# A minibinder against an archaeal GCN5-related N-acetyltransferase

The target, an archaeal GCN5-related N-acetyltransferase or possibly one domain of it: MTLLKAERKDAAEISAMSCRMMHETYDGLLPGGAEETEYYCGRFATREAYEAMFDDHYVFWYIRDGDETVGFCAARVEGTMFQINKM

The starting minibinder, 63 residues long: NLLHINIIYPPGKLEDAIDDVVDEILDELEAEFGRTFTEEQREEVKRMARAQGDIITITTPVN

The two are predicted to dock like this:
Amino acid sequence: MTLLKAERKDAAEISAMSCRMMHETYDGLLPGGAEETEYYCGRFATREAYEAMFDDHYVFWYIRDGDETVGFCAARVEGTMFQINKM
Amino acid sequence: NLLHINIIYPPGKLEDAIDDVVDEILDELEAEFGRTFTEEQREEVKRMARAQGDIITITTPVN
Repeated sequence: MTLLKAERKDAAEISAMSCRMMHETYDGLLPGGAEETEYYCGRFATREAYEAMFDDHYVFWYIRDGDETVGFCAARVEGTMFQINKM
Repeated sequence: NLLHINIIYPPGKLEDAIDDVVDEILDELEAEFGRTFTEEQREEVKRMARAQGDIITITTPVN
């Protein structure tokens, strides 16, 4: 598997992928089923939520298995800038 | 410094590859933020990732 760097303009695609994967993971587990999953997607996995993460210094990558995008990841290092703000 | 990692992956697809995915994320973070991760830090991140399953959120101190 390889990583392909994503960009802020990809936030809508990341949102769609995230919501699809949340449905695959949670629809059979949550008491409210798919409707409950969609409630969480529409609050925490929106395009705007991922755009905010890009703006908050997260770097995103797609996880690739050959030609297929099978997931994504995001990471940041909370560093000197945020330490100053927390004081 | 804190390292925040989120990994979103389909159920049942990541377990055999999670260590390699973590290493690749950490390699990209070294390139992006100019940091180095020790082997102990890498193993700690892998251990936390393996414990969380399909949707992984890691917050851990780094130097």

The site centred on a target strand, from Val70 to Glu78, which paired backbone to backbone with the binder's first strand. The binder's first helix lay across target Leu3, Trp61, Cys73 and Ala75, a largely hydrophobic sheet face. Nearby, a target helix presented Met21, Thr25 and Tyr26.

All structures and binding effects here were a prediction model's presumably sensible estimates, and none was measured. Each round mutated the template, meaning the best design up to that point.

## The sheet face and the paired strand

Round 1 tried p.Ile25Trp, which ranked worse than the template. Ile25, in the binder's first helix, had rested against target Cys73. The variant could not be placed reliably, so its contacts were unknown, but an indole may have been too bulky to fit between helix and sheet.

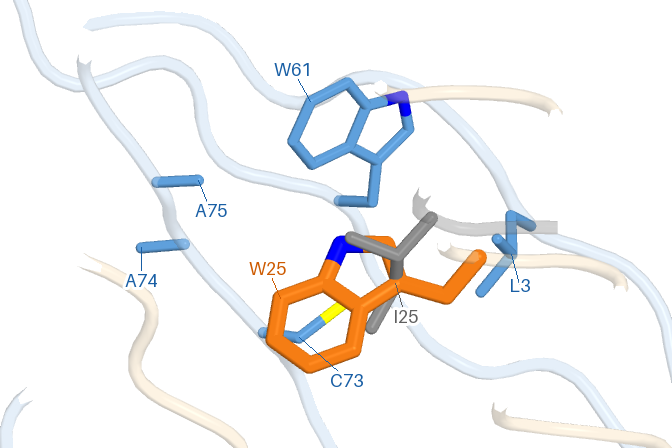
The p.Ile25Trp mutation, with the old side chain gray, the new one orange, and target residues including Trp61, Cys73 and Ala75 blue. These views use one predicted model apiece and draw its polar contacts as dashes; the discussion ignores those that don't recur across predictions.

In round 2, p.Ile7Thr ranked about level with the template, which was kept. This first-strand position still touched target Cys73, though the binder shifted, gaining contacts with target Trp61 and Ala75 and losing others with Met1 and Tyr58. Threonine, branched like isoleucine, plausibly suited the strand.

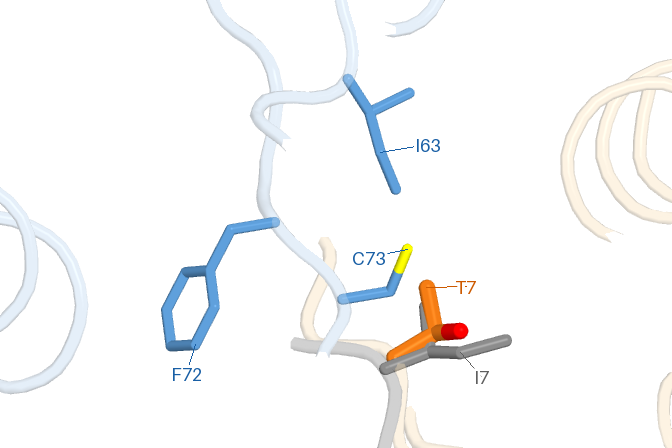
The p.Ile7Thr mutation beside target Ile63, Phe72 and Cys73.

Round 3 tested p.Ile7Trp, and predicted affinity hardly moved. Contact with target Cys73 survived another shift, in which binder Asn1 reached target Thr80 while binder Leu2 lost its backbone hydrogen bond to target Glu78. Position 7 thus tolerated very different sizes, and the template kept isoleucine.

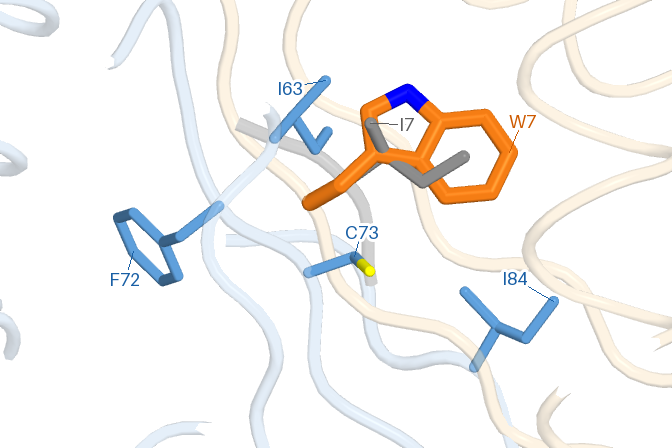
The p.Ile7Trp mutation beside target Ile63, Phe72, Cys73 and Ile84.

Round 4 combined p.Leu2Phe + p.Leu3Lys + p.Val21Ile and underperformed in silico. Binder Leu2 had paired with target Glu78, its strand neighbour Leu3 had grazed target Arg76 and Val77, and the binder's helical Val21 had brushed target Met1 and Ile63. No dependable binding arrangement emerged, and no single mutation could be blamed.

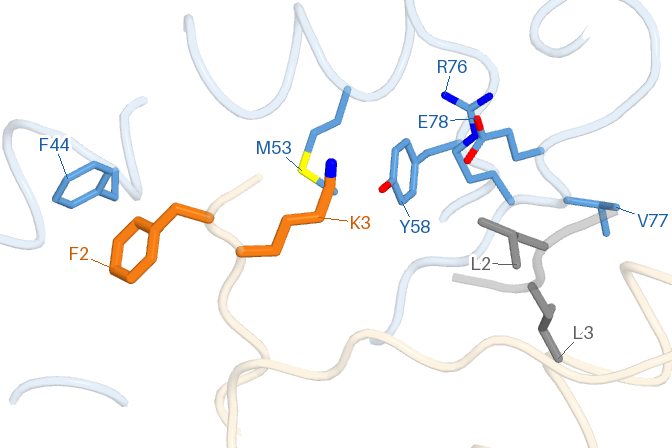
The p.Leu2Phe + p.Leu3Lys mutations, overlaid on the template's pose, near target Arg76, Val77 and Glu78.

With p.Glu28Gly in round 5, predicted affinity increased greatly, and the variant became the template. Glu28, in the first helix, had lain against target Trp61, which glycine scarcely reached. Binder Glu24 gained a hydrogen bond to the backbone of target Leu3, and binder Asn1 replaced Phe33 against target Val77. Glycine usually destabilizes helices, so removing a charged side chain from a hydrophobic face presumably outweighed that cost.

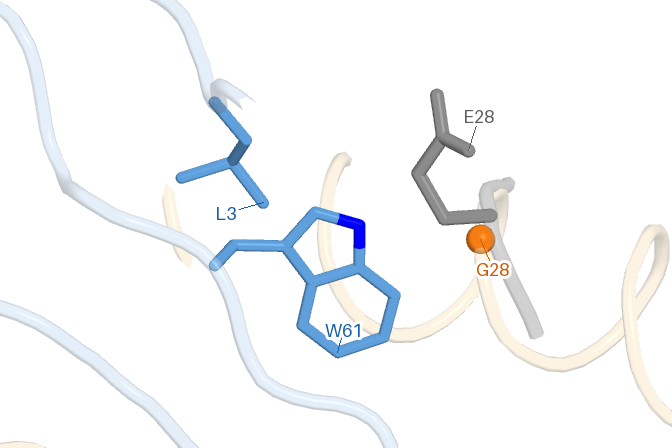
The p.Glu28Gly mutation with target Leu3 and Trp61.

## The edges of the site

Round 6 introduced p.His4Tyr, which scored below the template. Like histidine, tyrosine at this first-strand position touched target Tyr58 and Arg76 and hydrogen bonded to Glu78 and the Arg76 backbone. Contacts elsewhere with target Val77, Val70 and Thr25 disappeared, suggesting that the larger ring disturbed the binder's seating.

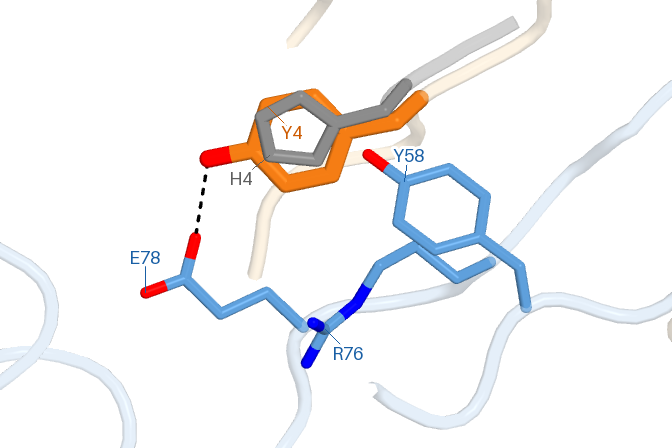
The p.His4Tyr mutation among target Tyr58, Arg76 and Glu78.

In round 7, p.Asn1Arg decreased predicted affinity. At the tip of the binder's first strand, arginine kept the contact with target Val77 and added a hydrogen bond to the backbone of target Gly79. These contacts did not explain the decline.

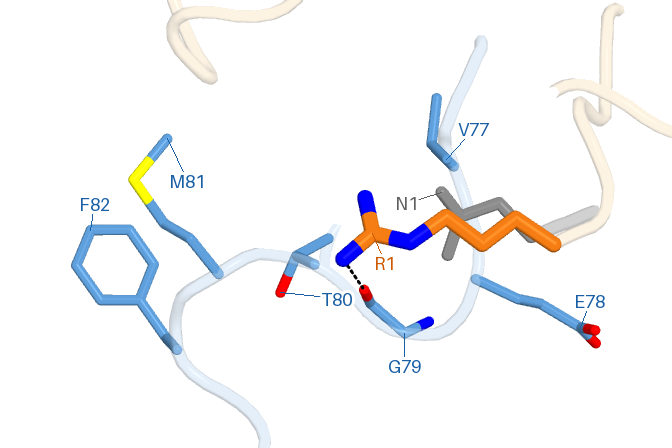
The p.Asn1Arg mutation alongside target Val77 through Phe82.

Round 8 made p.Ile55Ser and ranked lower. Ile55, on the binder's second strand, had nestled against target Met22, Thr25 and Tyr26, whereas serine only skimmed Tyr26. Binder Pro10 and Pro11 also lost contacts. A small polar side chain probably left this helical patch poorly covered.

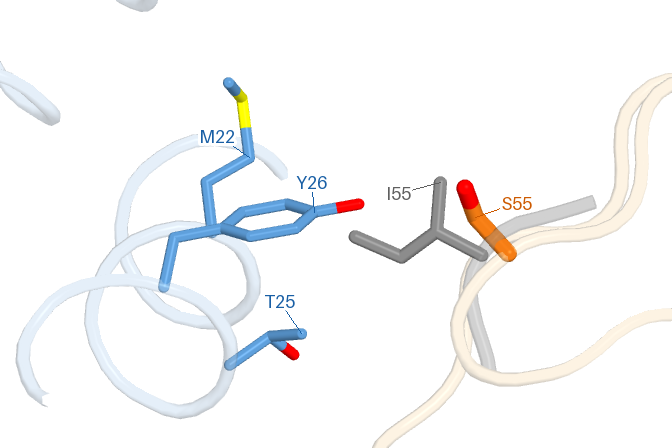
The p.Ile55Ser mutation facing target Met22, Thr25 and Tyr26.

Round 9 brought p.Glu24Gln, which outperformed the template in silico and was carried forward. This first-helix residue kept its packing and hydrogen bond with target Leu3 and added a hydrogen bond to the backbone of target Met1. An amide can donate as well as accept hydrogen bonds, which may have suited the exposed backbone better than a carboxylate did.

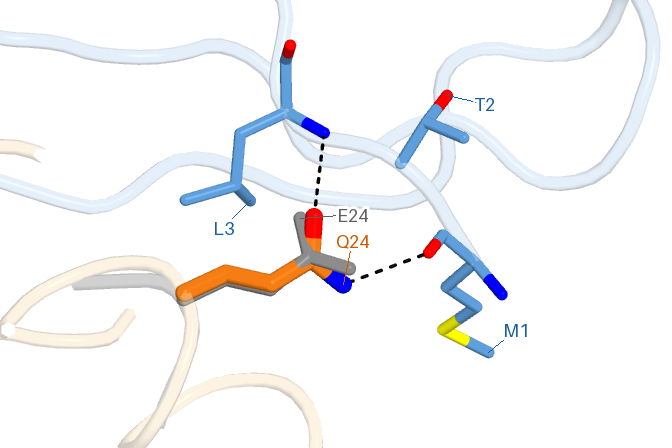
The p.Glu24Gln mutation beside target Met1, Thr2 and Leu3.

## The strand, the helix and their adjoining loops

Round 10 joined p.Ile7Val + p.Pro10Tyr + p.Phe33Ser, scored about the same, and was not kept. Binder Val7 still met target Cys73. In the following loop, Tyr10 retained proline's contacts with target Met21 and Val70, reached target Glu24, and hydrogen bonded to target Arg20 and, through its backbone, to Val70. Binder Lys13 gained a salt bridge with target Glu68, but helix position 33 let go of target Val59 and binder Tyr9 left target Met1 and Ile63. Gains and losses may have cancelled.

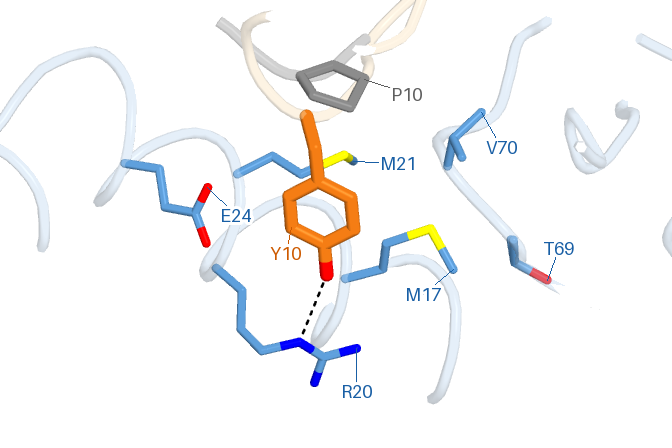
The p.Pro10Tyr mutation near target Arg20, Met21, Glu24 and Val70.

In round 11, p.Asn1Arg + p.His4Glu + p.Pro11Ser ranked worse. Binder Arg1 stayed against target Val77. Binder Glu4 exchanged the hydrogen bond to target Glu78 for one to Tyr58 and a salt bridge with Arg76, while loop residue Ser11 lost proline's hold on target Glu24 and Thr25. Since p.Asn1Arg had already underperformed alone, the effect of Glu4 remained unresolved.

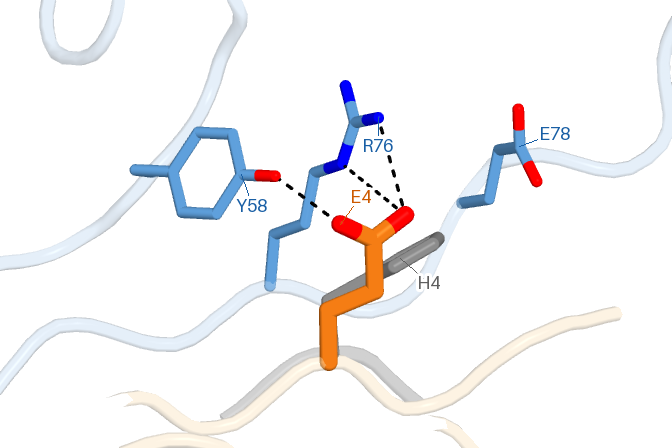
The p.His4Glu mutation among target Tyr58, Arg76 and Glu78.

Round 12 tested p.His4Tyr + p.Gln24Tyr + p.Leu29Val, and predicted affinity decreased sharply. Binder Tyr4 lacked the contact with target Tyr58, and binder Tyr24 hydrogen bonded to target Met1 but no longer to Leu3. In the first helix, Leu29 had covered target Trp61, Ala75 and Arg76, a surface the shorter valine hardly reached. Binder Ile7 and Ile25 lost contacts too. Looser central packing was a plausible cause, although the mutations' shares could not be separated.

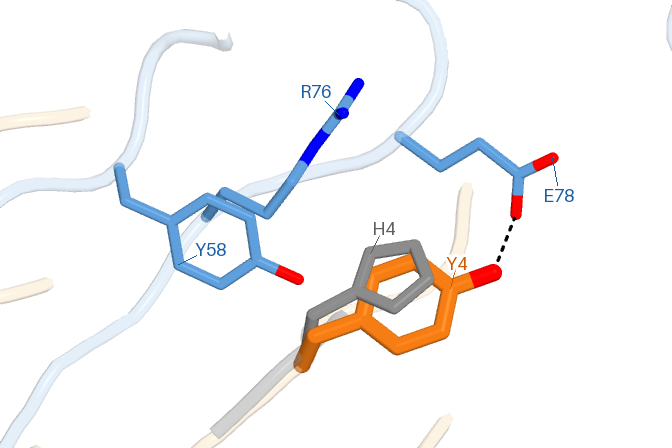
The p.His4Tyr mutation with target Tyr58, Arg76 and Glu78.

With p.Arg35Val in round 13, the ranking was essentially unchanged, and the template stayed. Both side chains leaned on target Val77 from the loop after the first helix, so the charge seemed dispensable. Binder Leu29 and Phe33 also reached Val77, while binder Ile25 lost touch with target Trp61.

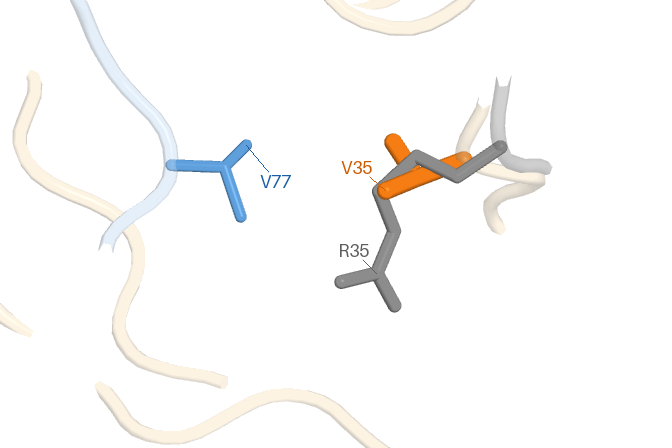
The p.Arg35Val mutation next to target Val77.

Round 14 tried p.Phe33Ser alone, which scored on a par with the template and was not adopted. Phenylalanine, near the end of the first helix, had touched target Val59, whereas serine made no lasting contact. That aromatic contact apparently contributed little.

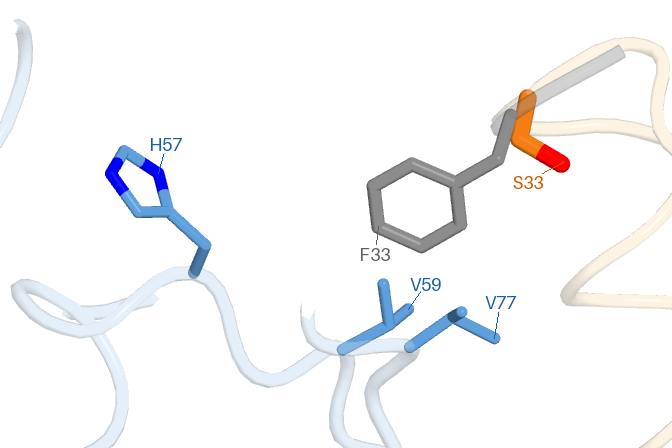
The p.Phe33Ser mutation near target His57, Val59 and Val77.

## The binder's loops and the target's amino terminus

Round 15 introduced p.Asp54Pro, which ranked far higher and became the template. Aspartate, in the loop before the second strand, had no stable target partner, but proline sat against target Thr25. Binder Leu14 took over from Tyr9 at target Met1 and Ile63 and also reached Val70, while binder Gln24 lost its hydrogen bond to target Leu3. Proline may have helped by adding a nonpolar contact and stiffening the loop beside binder Ile55.

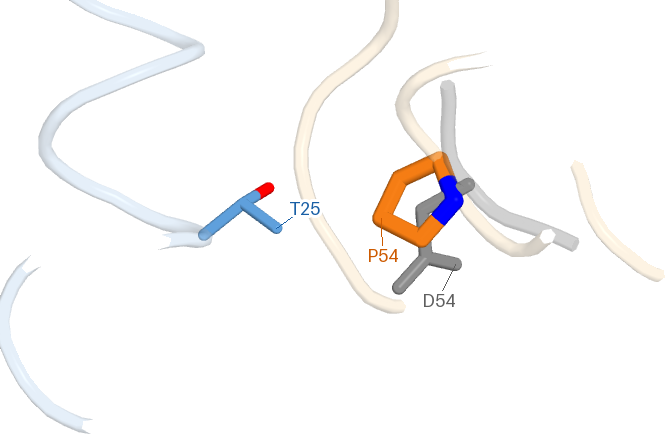
The p.Asp54Pro mutation beside target Thr25.

In round 16, p.Phe37Tyr scored below the template. This loop residue only brushed target Val77 in either form, so the contacts offered no explanation. The added hydroxyl might have disturbed the binder's own packing.

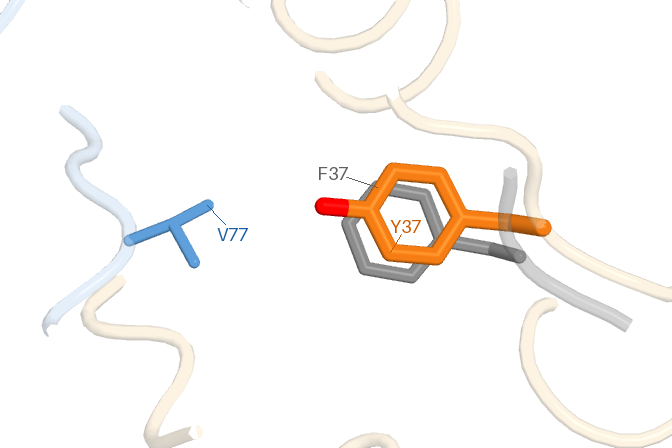
The p.Phe37Tyr mutation near target Val77.

Round 17 combined p.Pro10Ala + p.Lys13Arg + p.Gln24Arg; predicted affinity increased, and all three entered the template. Loop residue Ala10 gave up target Met21 but formed a backbone hydrogen bond with target Val70, possibly through the amide hydrogen that proline lacks. Binder Lys13 had merely grazed target Met1, whereas Arg13 lay on target Val70 and formed salt bridges with the acidic Asp65 and Glu68. Binder Arg24 kept glutamine's contacts and added packing against target Met1.

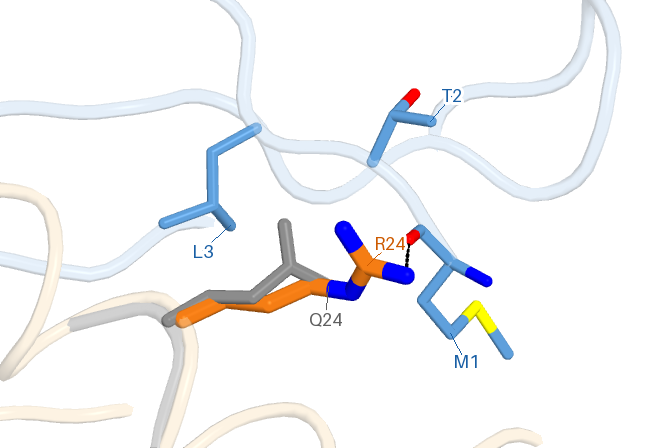
The p.Gln24Arg mutation beside target Met1, Thr2 and Leu3.

Round 18 made the reversal p.Arg24Gln and ranked about equal, so arginine stayed. Glutamine still touched target Leu3 and hydrogen bonded to the Met1 backbone, losing only the packing against Met1. The preceding gain therefore probably came from binder Ala10, Arg13 or both.

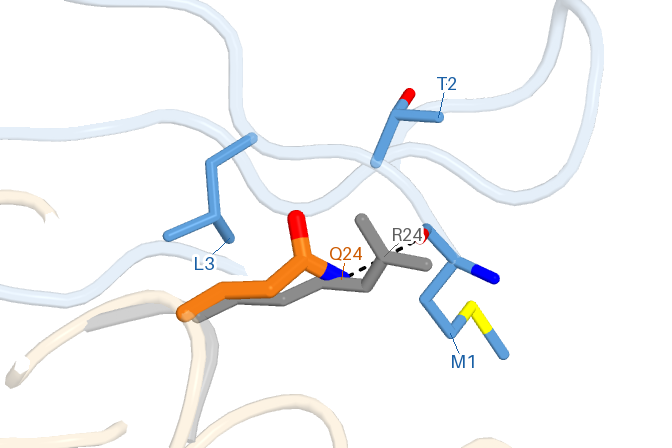
The p.Arg24Gln mutation beside target Met1, Thr2 and Leu3.

Round 19 repeated p.Arg35Val on the newer template, with no appreciable change in predicted affinity, and it was not retained. The loop again held its contact with target Val77. Contacts gained elsewhere with target Trp61, Ala74 and Arg76 came with the loss of one between binder Ile7 and target Cys73.

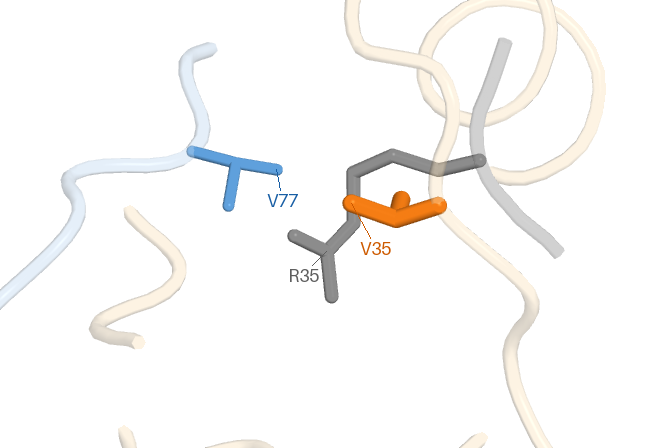
The p.Arg35Val mutation with target Val77.

## The whole interface

The best design came from round 17, carried p.Pro10Ala + p.Lys13Arg + p.Glu24Arg + p.Glu28Gly + p.Asp54Pro, and ranked far better than the start, with a confidently predicted interface.

Its sequence: NLLHINIIYAPGRLEDAIDDVVDRILDGLEAEFGRTFTEEQREEVKRMARAQGPIITITTPVN

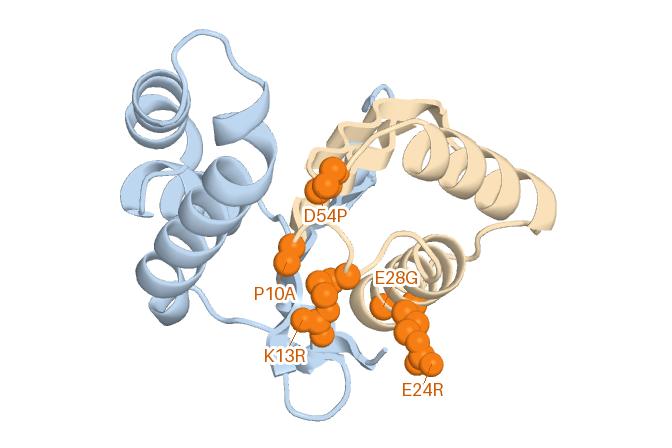
The final complex, with the target pale blue, the binder pale orange, and side chains that differ from the start as orange spheres.

The predictions favored a binder whose backbone at positions 2, 4, 6, 8 and 10 paired with the target strand from Glu78 to Val70, with histidine preferred to tyrosine at 4. Over the sheet, they favored aliphatic Ile25 and Leu29 in the binder, with glycine in place of glutamate at 28. Against the target helix, they favored nonpolar binder residues, Pro54 and Ile55. Glutamine or arginine at binder position 24 suited the target's amino-terminal backbone, and binder Ala10 with Arg13 appeared to suit target Val70 and its acidic neighbours.

Binder positions 7, 33 and 35 tolerated the substitutions tried. The predictions disfavored tryptophan at 25, serine at 55, arginine at 1 and tyrosine at 37. Less certainly, because these came only in combinations, they argued against shortening binder Leu29, replacing Pro11, or altering Leu2, Leu3 and Val21 together.